# Shaping an antibody Fv against a DUF4760 protein

The target was a DUF4760 domain-containing protein from Phycisphaerales, possibly a single domain of the full protein.

Target sequence: MITYTLILQTVGSLTGVATSTSLIIAYRHLRLVNRNSQIAFEDALSREFRQVVNRLPLRALLGESLTDAELSASLTSFYWYFDLTNEQVFLRRHGRVSALTWRNWSEGVERTMRRPAFARAWSELDAGAVGVFNDLRRFVDEGFGADPIEWRSSRARGGSKDSAGLSRSPVRTRQSVRLGRRLSGSIPLAPWRRRSRG

Starting antibody Fv: VH: QVQLQESGGGLVNLGGSMTLSCVASGFTSSRDYFSWVRQTPEKTLELVAAIVVGFDVIYYPDTLKGRVTISRDNAKKTLYLQMSSLNFEDTALYYCARSQDRSYALDYWGQGTTVTVSS VL: DIELTQSPPSLPVSLGDQVSISCRSSQSSYHPLIEPYYHWYLQKPGQSPKLVIYKASNRASGVPDRFSGSGSGTDFTLKISRVAAEDLGLYFCSQTLGLRITFGSGTKLEIK

Predicted complex (target, then binder):
């Protein structure tokens, strides 16, 4: 009777320890996989930026203005630069980029976008582009000081547009969300290039 | 609410220069687009100069490049248009206009200031 | 250079008529990555131009729902379903293409 009770208590304790240990190991493994996935995204994106930057006019990179002809000839390369930059902001908003990496990226984004050729190209493309660059636009409009990861919690929790008694535009809100999902999923970094092969 | 008031028009000699001012209340965003648009005696509208506030990105039509300058003074909330080498075709009513929309639709216009070029 | 041609240049009407004003662009854009936007302005006698329609079909603030805009490509139309006296004046279409604004030739809406 006492021996049977002791056996049951020992088995229960061993099962509890094994379950707890397995959960700890699974948690640590999941955290490691997630961290490595973030590093892989950051490395891939950095390689894409080097490719795009190499195609930009050197004068633009050195802070010089471009003529209208030079700008027109390079506009596609500027579009790719802004598309990748928008993805940097988007990835930070969704927590896929570390705070340290974001700090480095955001400083570079501001410095580069304030260069005359980039500011001119941005003003041209921002004016004409419908439904693209939404995260980059917000980051620029807020003065390059925001941390986009706070946009998700503030927007989701506050519903500030709804709580201010203003109804959100259902069409604009739905279109923005739908586009953001297309950009955040398995969509390539330059989705318009796939369509433009015709 | 944005309000725009132009000044500085008048009679100017052929080959002379002019400076127009636009006092703008409500600079509210780094994306504000301001422009000078002129209306000829034939009622034709044409862009003279534009500026995107924030980065100070400036645009001039090719036909006016070299003799037009747009600038701003944030402390005075004032936009300036300087033109040189004036000819008779520069006789027009000059408007200051603004857009906050990314399509640059001009949703605010001033009353305009008249410039007359004479010999 | 891109030109906007409006048709007709003068449009005599009776109050209550339904009217249409056409705007045609000589080309849509000089670059595939810069999409044009089209707008409509009304200038009443002695007044500054005022925005009526932006982005082809959106009414500006305070514009009555009798105004509508439509079109695609290079052909755009402003419609007024029941012309009122306060709708008379000079109508301009415009194209924004990046930082560039081009205005149409104008259409005068006036009483027969």
């Amino acid at each position: 009777m006492i021996t049977y009770t002791l056996i049951l208590q020992t088995v229960g304790s061993l099962t509890g320890v094994a379950t707890s240990t397995s959960l700890i190991i699974a948690y640590r493994h999941l955290r490691l996989v997630n961290r490595n996935s973030q590093i892989a995204f950051e490395d891939a994106l950095s390689r894409e930026f080097r490719q795009v930057v190499n195609r930009l006019p050197l004068r633009a990179l050195l802070g010089e203005s471009l003529t209208d002809a030079e700008l027109s000839a390079s506009l596609t390369s500027f579009y790719w630069y802004f598309d990748l930059t928008n993805e940097q902001v988007f990835l930070r908003r969704h927590g896929r980029v570390s705070a340290l990496t974001w700090r480095n990226w955001s400083e570079g984004v501001e410095r580069t976008m304030r260069r005359p050729a980039f500011a001119r190209a941005w003003s041209e493309l921002d004016a004409g582009a419908v439904g693209v660059f939404n995260d980059l636009r917000r980051f620029v409009d807020e003065g390059f000081g925001a941390d986009p990861i706070e946009w998700r919690s503030s927007r989701a929790r506050g519903g500030s547009k709804d709580s201010a008694g203003l109804s959100r535009s259902p069409v604009r809100t739905r279109q923005s969300v739908r586009l953001g999902r297309r950009l955040s999923g398995s969509i390539p970094l330059a989705p318009w290039r796939r369509r433009s092969r015709g | 609410q944005v309000q725009l008031q132009e000044s500085g028009g008048g009679l100017v000699n052929l080959g002379g220069s002019m400076t127009l001012s636009c006092v703008a209340s409500g600079f509210t965003s780094s994306r504000d687009y301001f422009s000078w648009v002129r209306q000829t005696p034939e009622k034709t509208l044409e862009l003279v100069a534009a500026i995107v506030v924030g980065f100070d990105v400036i645009y001039y039509p090719d036909t006016l490049k070299g003799r037009v300058t747009i600038s701003r003074d944030n402390a005075k909330k004032t936009l300036y248009l300087q033109m040189s080498s004036l000819n008779f075709e520069d006789t027009a009513l000059y408007y200051c206009a603004r857009s906050q929309d990314r399509s640059y639709a001009l949703d605010y216009w001033g009353q305009g200031t008249t410039v007359t070029v004479s010999s | 250079d891109i030109e906007l041609t409006q048709s007709p240049p003068s449009l005599p009407v009776s109050l209550g008529d339904q009217v249409s004003i056409s705007c045609r662009s000589s080309q849509s854009s000089y670059h595939p990555l810069i999409e044009p936007y089209y707008h409509w302005y009304l200038q009443k006698p002695g007044q500054s131009p005022k925005l009526v329609i932006y982005k082809a079909s959106n009414r500006a603030s305070g514009v009555p729902d009798r105004f509508s805009g439509s079109g695609s490509g290079t052909d755009f139309t402003l419609k007024i379903s029941r012309v009122a006296a306060e709708d008379l004046g000079l109508y301009f279409c415009s194209q924004t293409l990046g930082l560039r604004i081009t205005f149409g030739s104008g259409t005068k809406l006036e009483i027969k």

The site was mostly helical. It offered hydrophobic groups around A119, V140 and F144, others around L75 and Y79, and the acids E124, D126 and D141. Binder residues are always labelled heavy or light and numbered sequentially along each chain; unlabelled residues belong to the target.

All complexes were computer models, and the outcomes drawn from them were predictions, not measurements. Each design was built on, and compared with, the best so far, called the incumbent.

## 1. Heavy R102A + heavy S103Y + light Y37W

In CDR-H3, heavy R102 formed salt bridges with D126 and D141 while lying near the positive R137, and heavy S103 had no steady contact. Light Y37, in CDR-L1, grazed A127, G128 and V130. With these replacements, the target was predicted to find the binder an essentially unchanged partner, so the starting design remained the incumbent.

Heavy A102 only brushed D126 and A127, heavy Y103 found no partner, and light W37 rested on V130. The new packing, or relief of repulsion at heavy 102, may have offset the lost salt bridges.

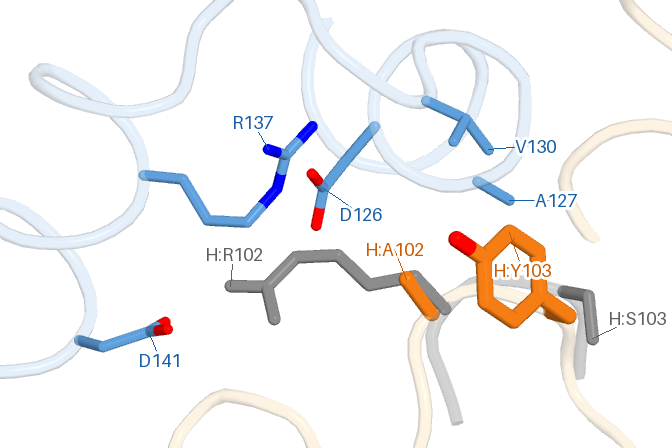
Heavy R102A + heavy S103Y near D126, R137 and D141, with old side chains gray, new ones orange and target residues blue. These views use one predicted model apiece and draw its polar contacts as dashes; the description keeps to bonds found in a majority of the models.

## 2. Heavy F55V

Heavy F55, in CDR-H2, nestled among M113, R114, A119, W122, V140 and F144. The valine mutant was classified as strongly affinity-reducing in the prediction and was dropped.

The binder could no longer be placed reliably on the target. A short, branched valine probably could not reach far enough to fill this largely hydrophobic patch.

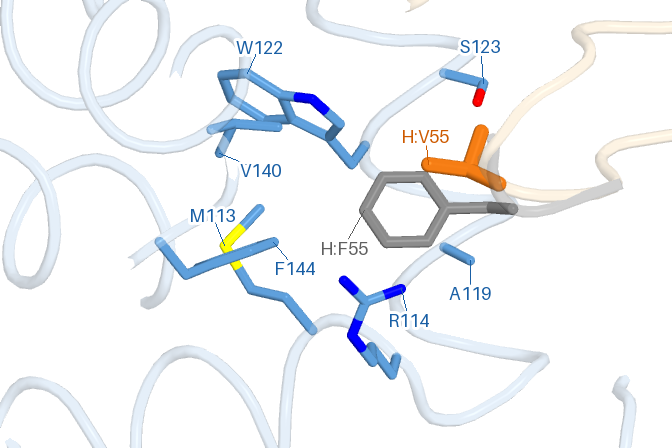
Heavy F55V laid onto the earlier design's pose, among M113, A119, W122, V140 and F144.

## 3. Heavy F55L

The same phenylalanine, with its broad packing, was next exchanged for leucine. Carrying heavy F55L, the modelled complex appeared about as stable as the incumbent, which was kept.

Leucine still reached W122, V140 and F144, though not M113, R114 or A119, and light H31 lost its hydrogen bond to the S72 backbone. Set beside valine, this suggested that hydrophobic reach mattered more than aromaticity.

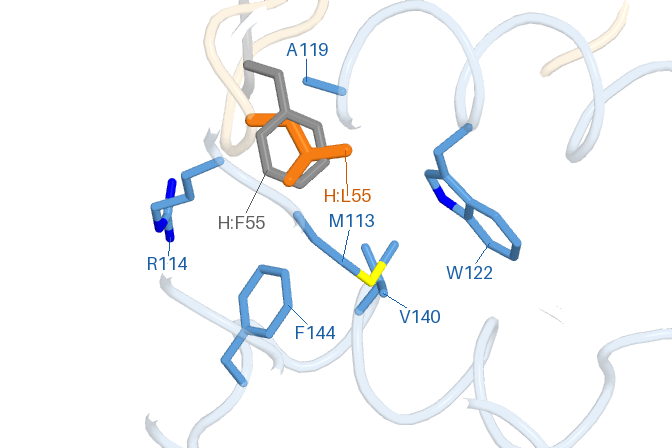
Heavy F55L with M113, R114, A119, W122, V140 and F144.

## 4. Heavy F55R

Here arginine replaced the ring lying against W122, V140, F144 and their neighbours. Predicted binding deteriorated sharply, and the phenylalanine stayed.

No dependable binding arrangement emerged. Arginine had ample length, but burying its charge among hydrophobic groups, close to R114, was probably costly.

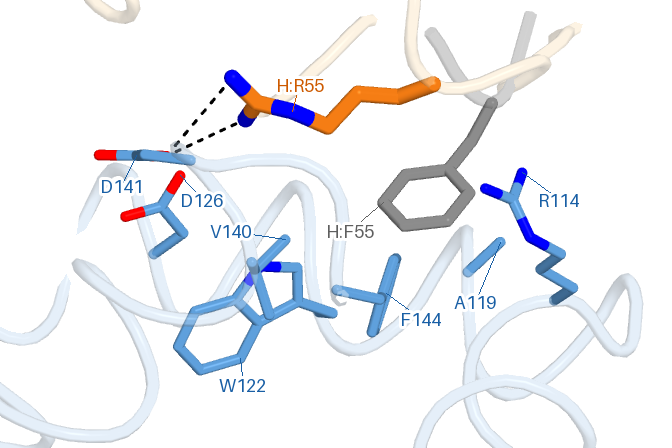
Heavy F55R with R114, W122, V140, D141 and F144.

## 5. Light L97A

Light L97, in CDR-L3, made only glancing contact with E124. Trimming it to alanine strengthened predicted binding, and this design became the incumbent.

Alanine touched E124 just as lightly, and heavy R31 stopped packing against D141. These contacts did not explain the gain.

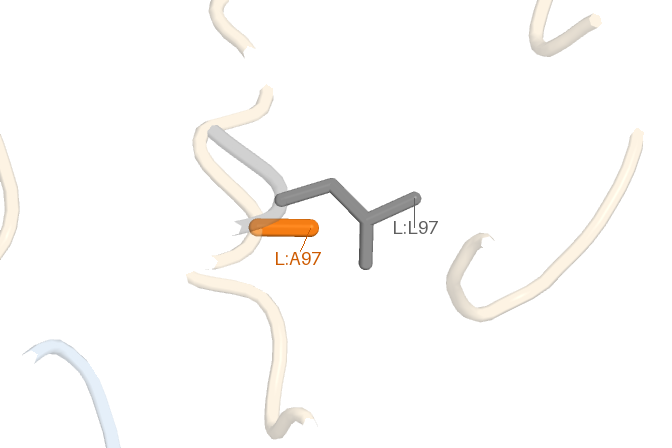
Light L97A, with no target residue close enough to draw.

## 6. Heavy S30P

Heavy S30, in CDR-H1, had no lasting contact with the target. With proline engineered in, the target was expected to find the binder neither a tighter nor a looser partner, and the incumbent stood.

Proline made no steady contact either, although neighbouring heavy R31 regained its packing on D141. The loop apparently tolerated a stiffer backbone here.

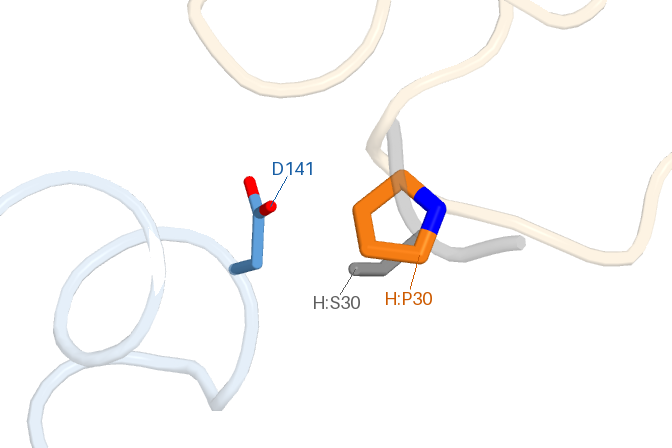
Heavy S30P shown with D141.

## 7. Heavy Y104R

Heavy Y104, in CDR-H3, had leaned on A127 in the starting design but held no steady contact in the incumbent. The prediction classed the arginine mutant as affinity-enhancing, and it was carried forward with light L97A.

Heavy R104 hydrogen-bonded to the S123 backbone, while heavy F55 exchanged packing on W122 for R114. A long, flexible hydrogen-bond donor plausibly reached a carbonyl that tyrosine had left unused.

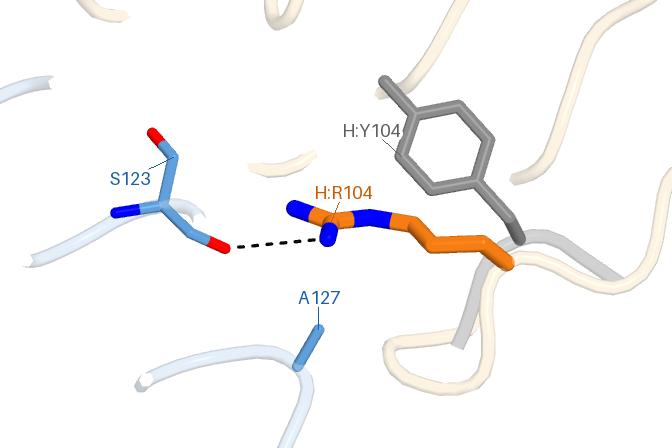
Heavy Y104R beside S123 and A127.

## 8. Light Y37P

By now light Y37 lay against G128, in a target loop, and hydrogen-bonded to its backbone. Carrying proline there, the modelled complex appeared far less stable than the incumbent, and the design was set aside.

Proline held no steady contact, and the binder shifted. The salt bridges from heavy K65 to D68 and from heavy R102 to D141 disappeared. Beyond removing the tyrosine's contacts, proline may have bent CDR-L1 out of a suitable shape.

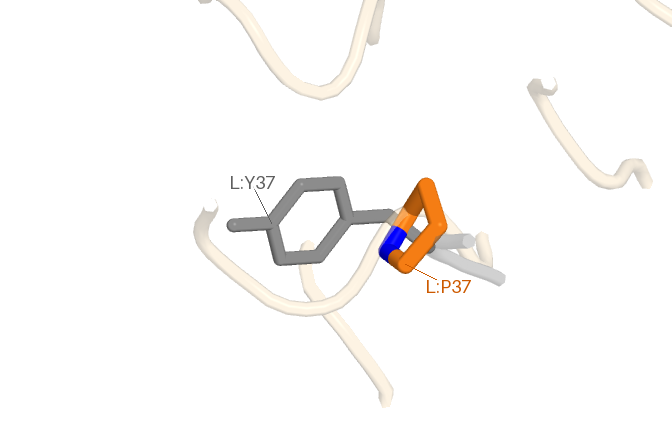
Light Y37P, with the old binder laid onto the new pose and no target residue near enough to draw.

## 9. Heavy R31K

In the incumbent, heavy R31 of CDR-H1 formed a salt bridge with D141. Computed binding after the lysine replacement remained comparable, and arginine was retained.

Lysine preserved the charge but had no steady partner. The bridge therefore seemed to contribute little, perhaps because heavy R102 also paired with D141.

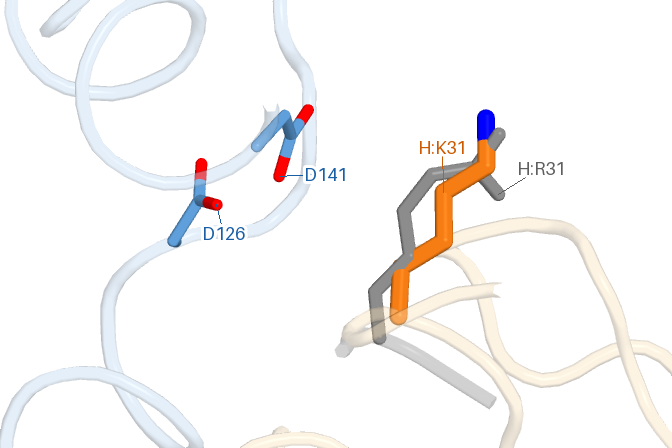
Heavy R31K near D126 and D141.

## 10. Heavy F34M

Heavy F34, also in CDR-H1, did not engage the target consistently. Methionine left predicted binding much as it was, so the incumbent held.

The new side chain likewise stayed out of the interface, consistent with a tolerated exchange of one hydrophobic residue for another.

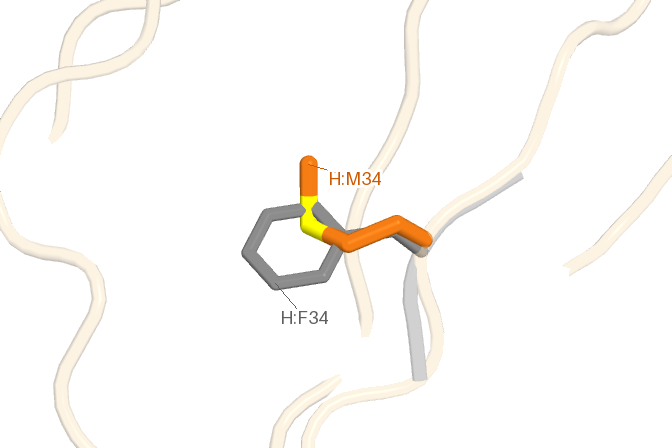
Heavy F34M, with no target residue within drawing range.

## 11. Light Y30P + light L33M + light Y37V

All three replacements fell in CDR-L1. Light Y30 hydrogen-bonded to E124, light L33 lay against L75, T76 and Y79, and light Y37 packed and hydrogen-bonded at G128. With all three installed, the target was predicted to find the binder a tighter partner, making this the new incumbent.

The binder settled into a shifted position. Light P30 had no steady contact, light M33 touched T76, Y79 and A190, and light V37 rested on G128 and A129. Light E35 gained packing on G128 and a hydrogen bond to the V130 backbone, while heavy R102 formed a backbone-to-backbone hydrogen bond with G128. A closer fit to this target loop may have outweighed the lost tyrosine hydrogen bonds, but no single replacement could be credited.

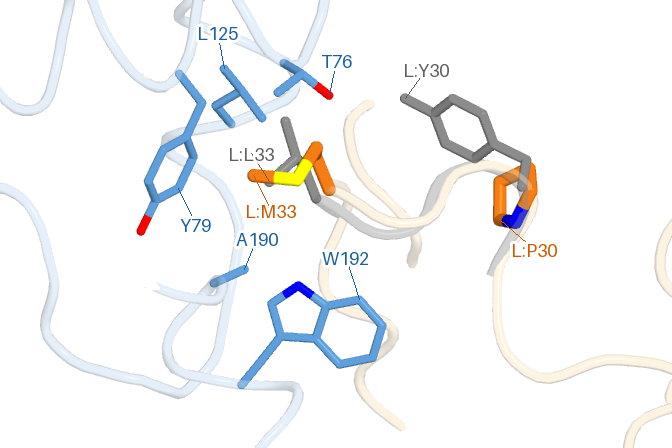
Light L33M + light Y30P, with the old binder laid onto the new pose, near T76, Y79, L125, A190 and W192.

## 12. Heavy R104D + light N58L + light G98S

Heavy R104 hydrogen-bonded to the S123 backbone and leaned on A127. Light N58, in CDR-L2, had no steady contact, and light G98, in CDR-L3, skimmed S123, E124 and A127. This mutant's predicted classification was strongly affinity-reducing, and it was not kept.

Neither heavy D104 nor light L58 engaged the target. Light S98 gained packing and hydrogen bonds with E124, yet the binder moved, and heavy R102 lost its G128 bond and D126 packing. Aspartate could not donate arginine's hydrogen bond, and serine may have crowded the helix, but their effects could not be separated.

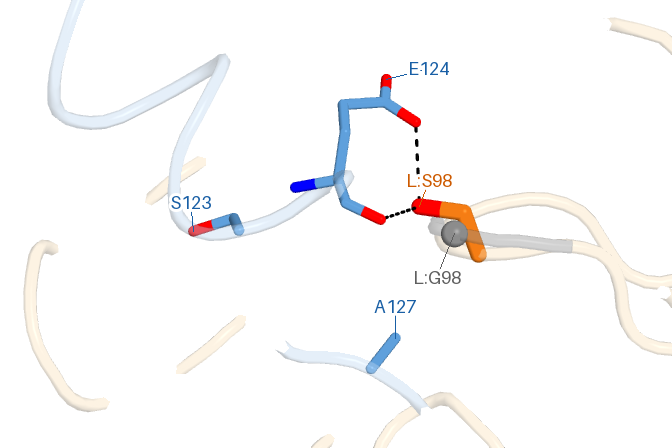
Light G98S beside S123, E124 and A127.

## 13. Heavy Y59V + heavy R102S + heavy R104L

Heavy Y59, in CDR-H2, just reached R120. Heavy R102 bridged to D126 and D141, lay against R137 and bonded to G128, while heavy R104 engaged S123 and A127. With these replacements, the modelled complex appeared less stable than the incumbent, which stayed in place.

Heavy V59 lost touch with the target. Heavy S102 kept only the backbone bond to G128, and heavy L104 only the A127 packing. Losing the arginines' polar contacts was a likely cause. Since design 1 had tolerated alanine at heavy 102, heavy 104 may have mattered more, although neither design isolated a replacement.

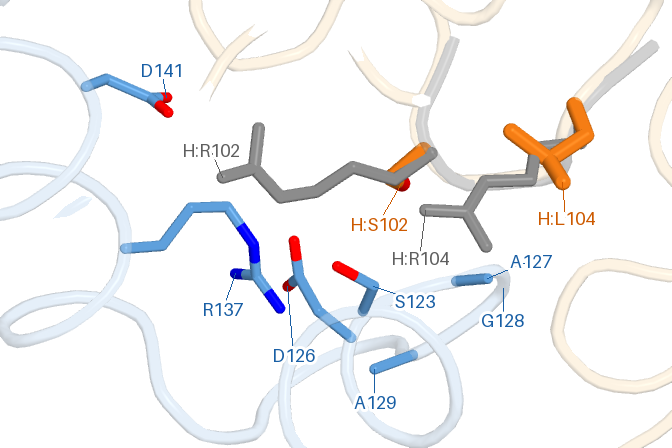
Heavy R102S + heavy R104L among S123, D126, A127, G128, R137 and D141.

## 14. Light G98L

Light G98, lightly touching S123, E124 and A127, was now replaced on its own. Predicted binding deteriorated greatly, and glycine was kept.

Light L98 pressed against E124 and hydrogen-bonded to it through its own backbone, but the binder shifted. Heavy R102 lost its G128 bond, light M33 left A190, and light E35 no longer packed on G128. Together with design 12, this suggested that a side chain here won local contacts at the expense of the wider fit.

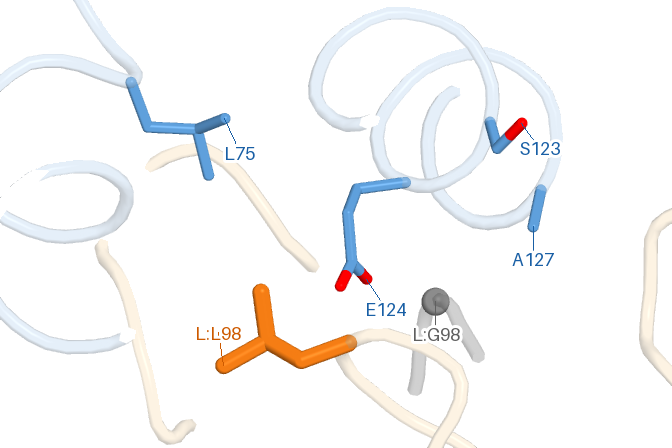
Light G98L with L75, S123, E124 and A127.

## What this target wanted from a binder

The best design was design 11, carrying heavy Y104R + light Y30P + light L33M + light Y37V + light L97A. It was predicted to bind far better than the start, with a confidently modelled interface.

Final sequence: VH: QVQLQESGGGLVNLGGSMTLSCVASGFTSSRDYFSWVRQTPEKTLELVAAIVVGFDVIYYPDTLKGRVTISRDNAKKTLYLQMSSLNFEDTALYYCARSQDRSRALDYWGQGTTVTVSS VL: DIELTQSPPSLPVSLGDQVSISCRSSQSSPHPMIEPVYHWYLQKPGQSPKLVIYKASNRASGVPDRFSGSGSGTDFTLKISRVAAEDLGLYFCSQTAGLRITFGSGTKLEIK

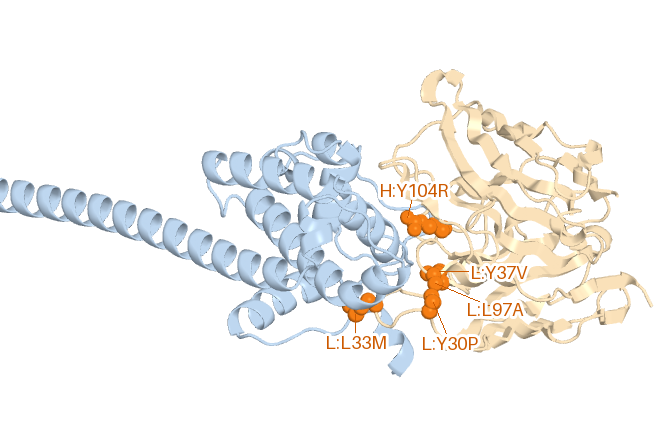
The final complex, with the target pale blue, the binder pale orange and side chains that differ from the start as orange spheres.

On the heavy chain, the predictions favored a large hydrophobic residue, phenylalanine or leucine, at heavy 55 against V140 and F144, and arginine at heavy 104 to reach the S123 backbone. Heavy R102 paired with D126 and D141, though its necessity was never tested alone. Heavy 30, 31 and 34 each tolerated the replacement tried.

On the light chain, they favored alanine at light 97, glycine at light 98 beside E124, and the combination of light P30, light M33 and light V37, with CDR-L1 spanning from T76 and Y79 to the G128–V130 loop. Heavy V57, light H31, light I34 and light L99 supplied further packing but were never varied.

The predictions argued against a short or charged side chain at heavy 55, proline at light 37, added bulk at light 98 and, less certainly, giving up the hydrogen-bond donor at heavy 104.